# Fitting a minibinder to isochorismatase

A tyrosine sits on a loop of isochorismatase from Pseudomonadota, offering a binder both an aromatic ring to lean on and a hydroxyl for hydrogen bonding. Our 72-residue minibinder lays two helices across the surrounding site. All structures and binding outcomes here are computed rather than measured.

Target sequence: MLIRADESALIVIDMQERLVPAMQAPARTIRNTRTLCAGAREMNIPIVMTEQYPKGLGKTVPELQTPDATVLPKMHFSCMEDEGFAAHFRSLDRKQAVIAGMEAHICVVQTAASLIEDGYEVFVVSDATASRTLESEAACIARLSACGAGIVTTEMVVFEWLGRAGTPEFKNLLHLIK

Starting binder: MEELTEEEIDRAFDELWARLQRALRRLRAVEDSDDDEERAARLRREMRQPVGKMIFLVVVAARVQEAAARRQ

This is the structural model for those sequences.
Amino acid sequence: MLIRADESALIVIDMQERLVPAMQAPARTIRNTRTLCAGAREMNIPIVMTEQYPKGLGKTVPELQTPDATVLPKMHFSCMEDEGFAAHFRSLDRKQAVIAGMEAHICVVQTAASLIEDGYEVFVVSDATASRTLESEAACIARLSACGAGIVTTEMVVFEWLGRAGTPEFKNLLHLIK
Amino acid sequence: MEELTEEEIDRAFDELWARLQRALRRLRAVEDSDDDEERAARLRREMRQPVGKMIFLVVVAARVQEAAARRQ
């Protein structure tokens, strides 16, 4: 099961001002999520970002401010338990969910599990997800792999979205990421 | 916790954020030395508790919102 640009949507979970600093590898996680957002924009892939209780946890970090992205607040940990998110995500009519964000062992794992239960093809970008501890990150990845999620890295996603060399999109994006 | 007002919840978030910001300033000061990996790891561990408490406060805020909705 390959990730396809015309079948996927990018979900960026809770990359918020008051959460990011305590995560493992926060700079790497932001950088890789920015790369995913850039790839999604190049390929016209919908981007949905969530904010867990932004009144308390702050807004999405400035590095990820993306004019084309839909940003949705939520109170549930699983994004699919939030009625606004679920309605919006279903309206995108995309079969594949590519997931980045935090915390891996809370909102990421619960959202991914909900999406699998709902019949989506789910891909978790391991180098664009984070928790406060390495143990929590590892447990998330192991559990979701066992549930049938694709565990991928940022570069895997970008190259699967591109599909093949020689397209205008391939040349543009490869030039930009060099 | 079930009896906290929204204003008390907001102040608790702000207080925890101030604690986190102090730790972040110390972490930034440490990251440029050869010895900074150990100190940086310690400071990141210290930040886990305030962030964990903020996540717990989200649960409390959700309960307060549910209780308010049921009174209508």
């Amino acid at each position: 099961m390959l990730i396809r640009a015309d079948e996927s949507a990018l979900i960026v979970i809770d990359m918020q001002e008051r959460l990011v600093p305590a995560m493992q590898a926060p700079a790497r996680t932001i950088r890789n999520t920015r790369t995913l957002c850039a790839g999604a924009r190049e390929m016209n892939i919908p981007i949905v970002m969530t904010e867990q209780y932004p009144k308390g946890l702050g807004k999405t970090v400035p590095e990820l401010q993306t004019p084309d992205a839909t940003v949705l607040p939520k109170m549930h940990f699983s994004c699919m338990e939030d009625e606004g998110f679920a309605a919006h995500f279903r309206s995108l009519d995309r079969k594949q969910a590519v997931i980045a964000g935090m915390e891996a062992h809370i909102c990421v794992v619960q959202t991914a599990a909900s999406l699998i239960e709902d019949g989506y093809e789910v891909f978790v970008v391991s180098d664009a997800t984070a928790s406060r501890t390495l143990e929590s990150e590892a447990a998330c990845i192991a559990r979701l792999s066992a549930c049938g999620a694709g565990i991928v890295t940022t570069e895997m996603v970008v190259f699967e979205w591109l599909g093949r060399a020689g397209t205008p999109e391939f040349k543009n994006l490869l030039h930009l990421i060099k | 916790m079930e009896e906290l007002t929204e204003e008390e919840i907001d102040r608790a978030f702000d207080e925890l954020w101030a604690r986190l910001q102090r730790a972040l300033r110390r972490l930034r000061a440490v990251e440029d030395s050869d010895d900074d990996e150990e100190r940086a790891a310690r400071l990141r561990r210290e930040m886990r508790q305030p962030v964990g408490k903020m996540i717990f406060l989200v649960v409390v805020a959700a309960r307060v919102q549910e209780a308010a909705a049921r009174r209508q």

Each round makes one mutation in the parent sequence, the best binder so far. Mutated positions always belong to the binder.

## Round 1: A61Y

Q: Claim: A61Y binds better than the parent sequence. Agree or disagree?

A: Disagree; it is predicted to bind worse. On helix 2, alanine rests against that loop tyrosine, target Y53. The new ring keeps this contact and reaches target M75, so the contacts don't explain the loss.

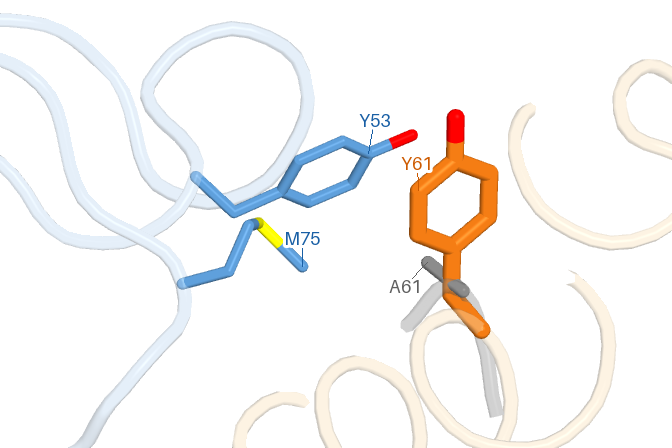
A61Y beside target Y53 and M75, with the old side chain gray, the new one orange and target residues blue. Each close-up shows one of several predicted models, with close polar atoms joined by dashes; the description keeps to bonds found in a majority of the models.

## Round 2: V58S

Q: Is V58S a gain or a loss for binding, in your view?

A: A predicted loss. Valine on helix 2 nestles among target Q52, Y53 and L57. Serine hydrogen-bonds to Q52 but leaves L57, and binder D14 loses its salt bridge to target R18. New contacts apparently cannot make up the difference.

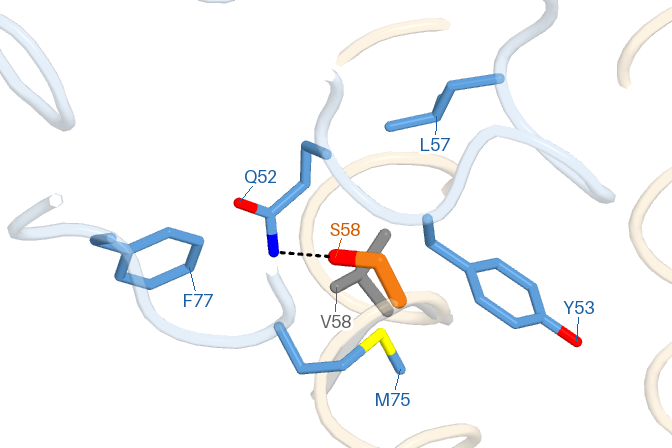
V58S with target Q52, Y53, L57, M75 and F77.

## Round 3: I55A

Q: Which tag fits I55A: better, worse or tie?

A: Far worse, by prediction. Isoleucine on helix 2 meets target L19 and I106, while alanine holds no lasting contact. A lone methyl is probably too short to reach these hydrophobic partners.

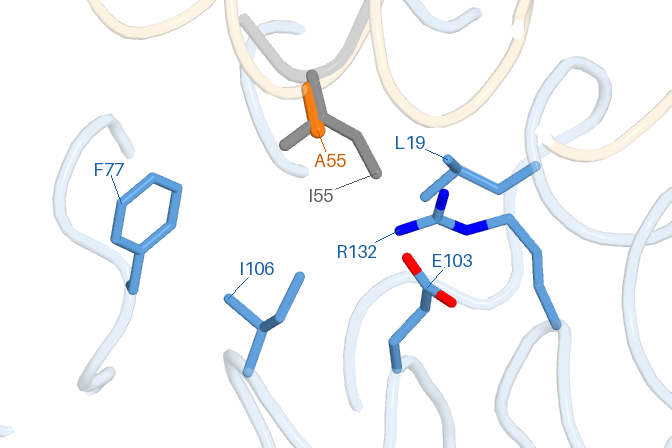
I55A with target L19, F77, E103, I106 and R132.

## Round 4: V51M

Q: Where does V51M stand relative to the parent sequence?

A: Behind it in predicted binding. Methionine keeps this helix 2 position's contacts with target A22 and R132 and adds L19. However, binder M47 and R48 lose contacts with A22 and R132 respectively, suggesting that the longer side chain displaces its neighbours.

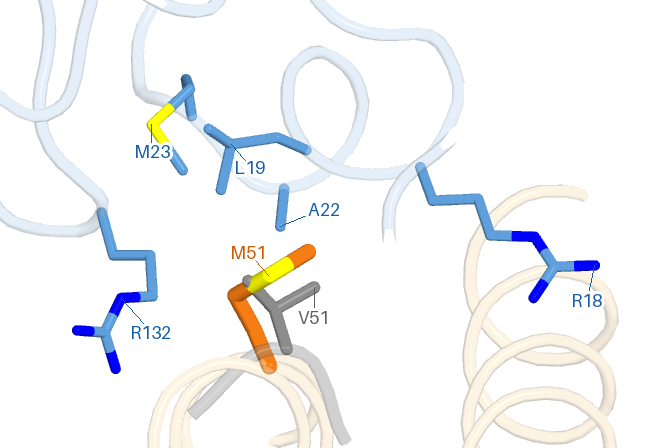
V51M with target R18, L19, A22, M23 and R132.

## Round 5: W17Q

Q: Claim: W17Q improves on the parent sequence. Agree or disagree?

A: Disagree; modelled binding is worse. Tryptophan on helix 1 lies against target E17 and R18. Glutamine keeps only R18, adding a hydrogen bond, while binder D14's salt bridge disappears. The new bond may be poor compensation for the ring's broad surface.

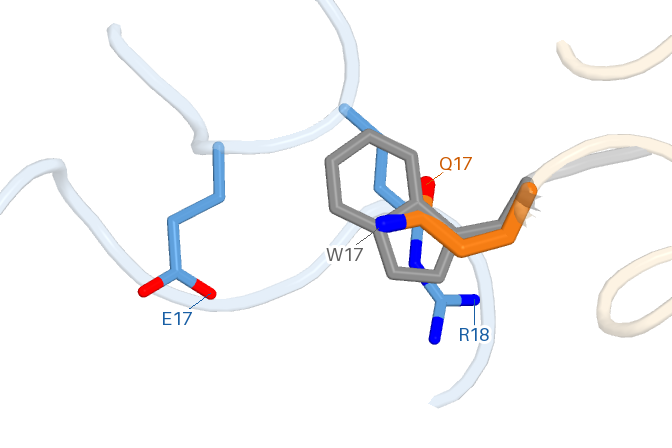
W17Q with target E17 and R18.

## Round 6: M54F

Q: Would you call M54F a gain or a loss?

A: A large predicted loss. Methionine on helix 2 fits against target R18 and L57; with phenylalanine, the binder cannot be placed reliably. A rigid ring may not fit where a flexible chain does.

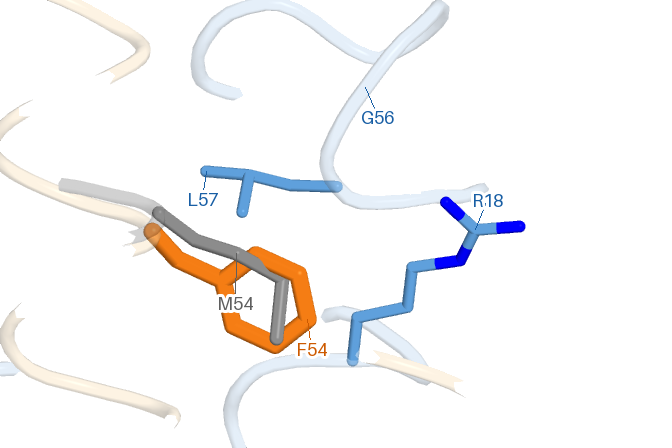
M54F with target R18, G56 and L57.

## Round 7: A12L

Q: Better, worse or tie for A12L?

A: A computed tie. Neither side chain at this helix 1 position consistently touches the target, and the parent sequence keeps alanine.

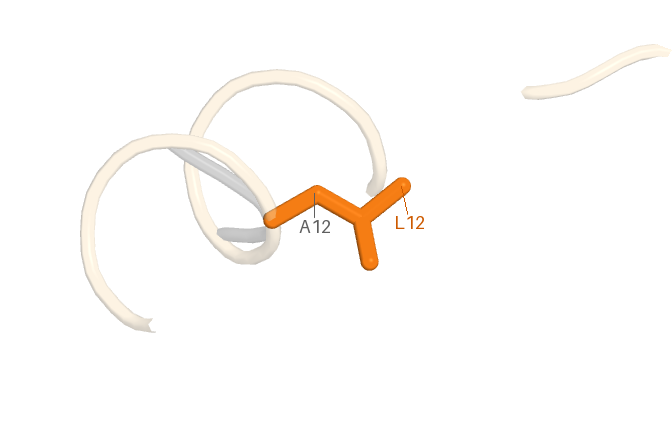
A12L, with no target residue near enough to draw.

## Round 8: R48L

Q: Where would you place R48L against the parent sequence?

A: About level in predicted binding, so arginine stays. On helix 2, leucine gives up one hydrogen bond to target R132 but retains the one from its own backbone, along with packing against R132 and T133. The positive charge seems dispensable.

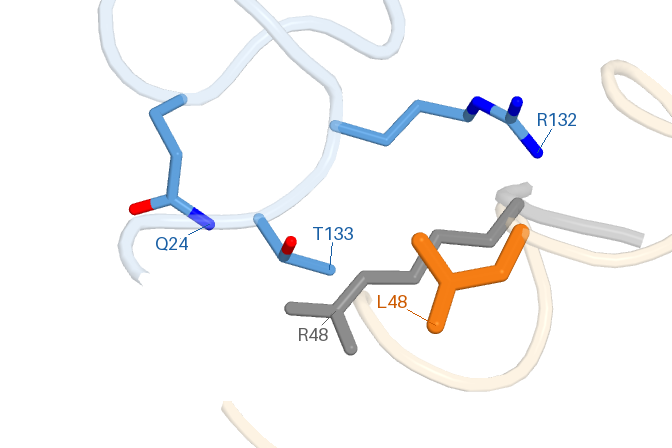
R48L with target Q24, R132 and T133.

## Round 9: F13A

Q: Claim: F13A makes a better binder. Agree or disagree?

A: Disagree; it is predicted to bind far worse. Phenylalanine on helix 1 covers target Y53, G56 and L57. Alanine leaves the binder without a trustworthy placement, suggesting that the ring is a hydrophobic anchor.

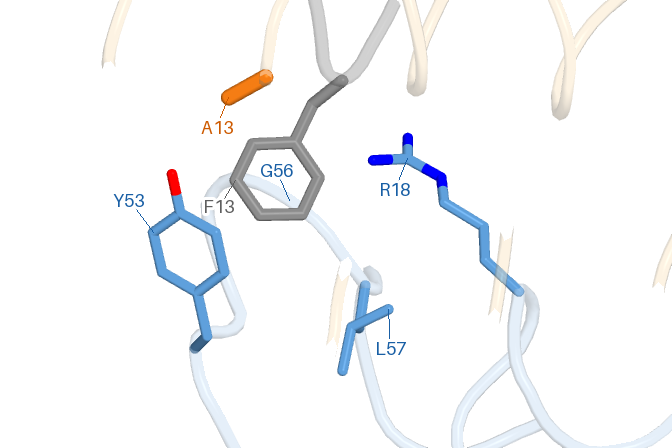
F13A with target R18, Y53, G56 and L57.

## Round 10: W17T

Q: Is W17T a gain or a loss?

A: Seemingly neither; a predicted wash, so tryptophan stays. Like glutamine, threonine touches target R18 but not E17, and binder D14's salt bridge goes. Those losses alone therefore cannot explain round 5. Perhaps a compact, branched side chain suits this spot better than a long polar one.

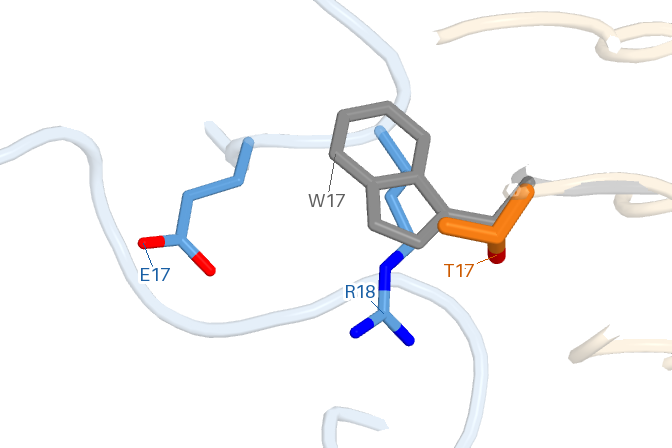
W17T with target E17 and R18.

## Round 11: L24Q

Q: How would you tag L24Q: better, worse or tie?

A: Better, by prediction, and it joins the parent sequence. Both side chains reach from helix 1 to target P21, which binder M47 now touches too. That extra contact also appears in losing variants, so the cause of the gain is unclear.

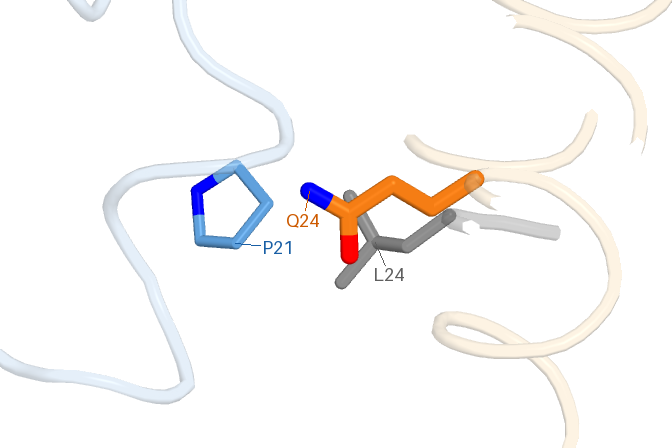
L24Q with target P21.

## Round 12: D10L

Q: Where does D10L stand relative to the parent sequence?

A: Ahead in predicted binding, so it carries forward. Aspartate on helix 1 forms a salt bridge with target K55; leucine instead lies against both K55 and Y53. Binder E6 gains a hydrogen bond to Y53 and binder Q65 meets target M75, though some packing elsewhere lapses. Covering the ring and lysine's hydrocarbon stem may be worth more than pairing charges.

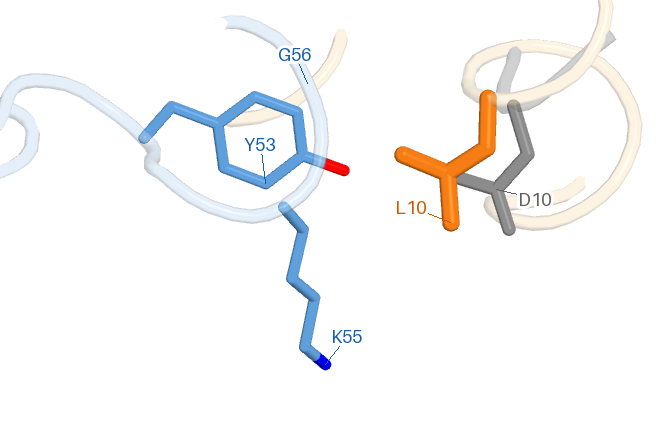
D10L with target Y53, K55 and G56.

## Round 13: W17E

Q: Claim: W17E beats the parent sequence. Agree or disagree?

A: Disagree; computed binding is worse. Tryptophan now contacts target R18 and P21. Glutamate gains a salt bridge to R18 but lets go of P21. As with glutamine, confining a flexible polar side chain may cost more than its new bond returns.

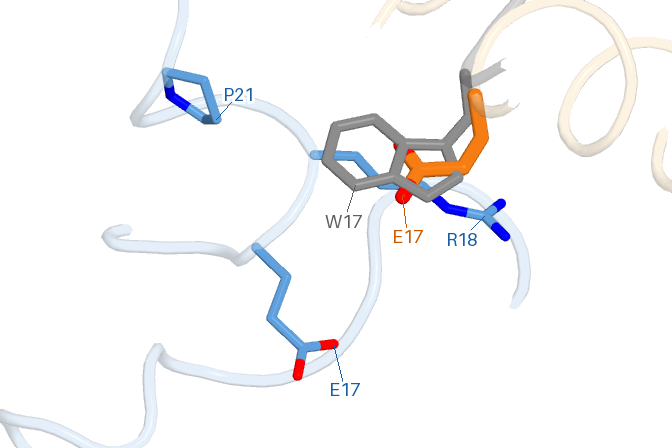
W17E with target E17, R18 and P21.

## Round 14: R19Q

Q: Gain or loss for R19Q?

A: Neither, the prediction says. This helix 1 position has no persistent target partner before or after, and arginine stays.

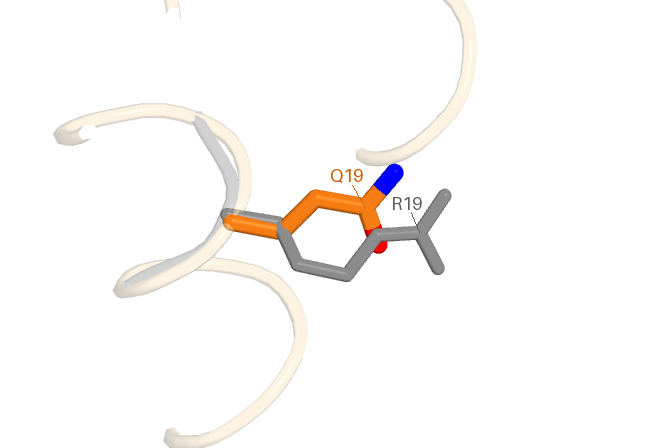
R19Q, with no target residue close enough to show.

## Round 15: V51W

Q: Does V51W rate better, worse or tie?

A: Far worse in modelled binding. Tryptophan keeps target A22 but trades R132 for R18 and P21, while binder R48 loses its hydrogen bond to the R132 backbone. As with methionine, bulk seems to disturb the neighbours.

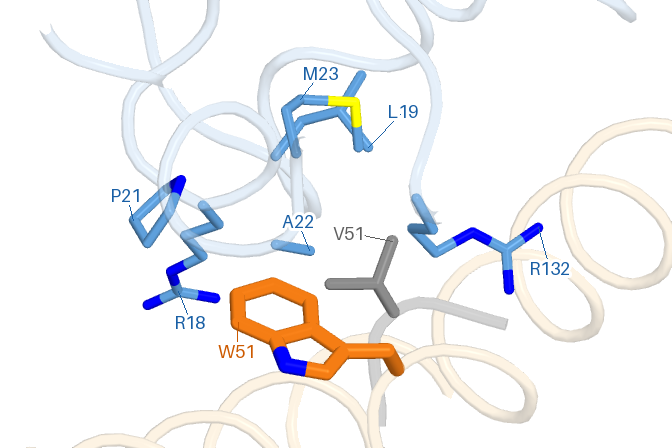
V51W with target R18, P21, A22 and R132 among the residues drawn.

## Round 16: A61W

Q: Where does A61W land against the parent sequence?

A: About level, by prediction, so alanine stays. Tryptophan still leans on target Y53 and adds a hydrogen bond to it, while binder Q65 loses target M75. These changes may cancel, and size alone cannot explain the earlier A61Y loss.

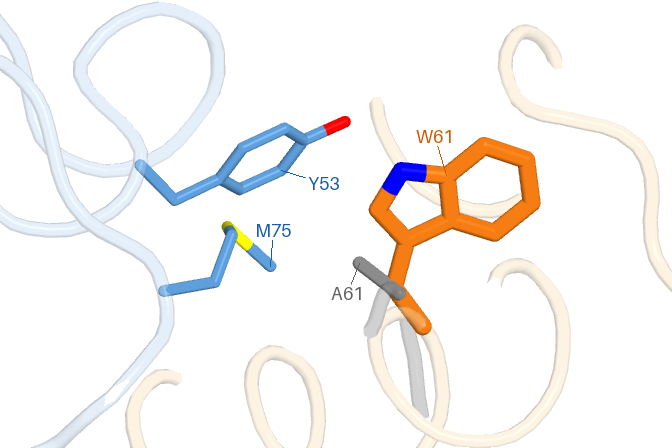
A61W with target Y53 and M75.

## The resulting design: D10L and L24Q

The best design carries D10L and L24Q and is predicted to bind far better than the start, with a confidently modelled interface.

Final binder: MEELTEEEILRAFDELWARLQRAQRRLRAVEDSDDDEERAARLRREMRQPVGKMIFLVVVAARVQEAAARRQ

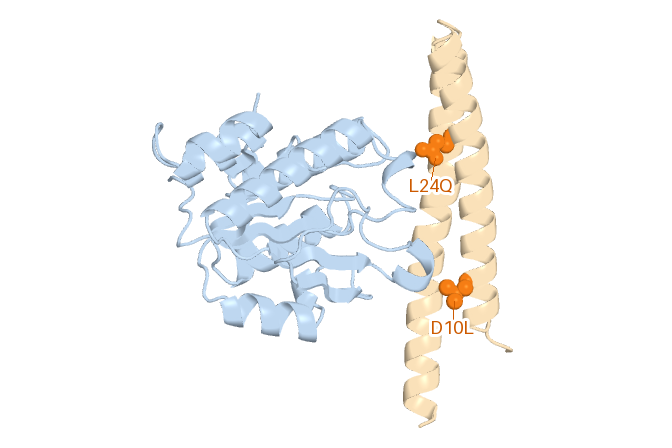
The final complex, with the target pale blue, the binder pale orange and the side chains changed by D10L and L24Q as orange spheres.

## What this target wants

The predictions favor a closely fitted hydrophobic interface. Around target Y53 and L57, that means aromatic F13, flexible M54 and nonpolar V58 on the binder, with L10 covering target Y53 and K55. Binder I55 needs the reach to meet target I106, while V51 should stay compact beside target A22 and R132.

Elsewhere on the binder, they favor glutamine over leucine at 24, for unclear reasons, tryptophan or threonine at 17, and alanine or tryptophan over tyrosine at 61. The mutations tried at 12, 19 and 48 matter little.

For predicted binding, avoid trimming positions 13 or 55 to alanine, enlarging 51, placing phenylalanine at 54, or trading packing for a polar bond at 17 or 58.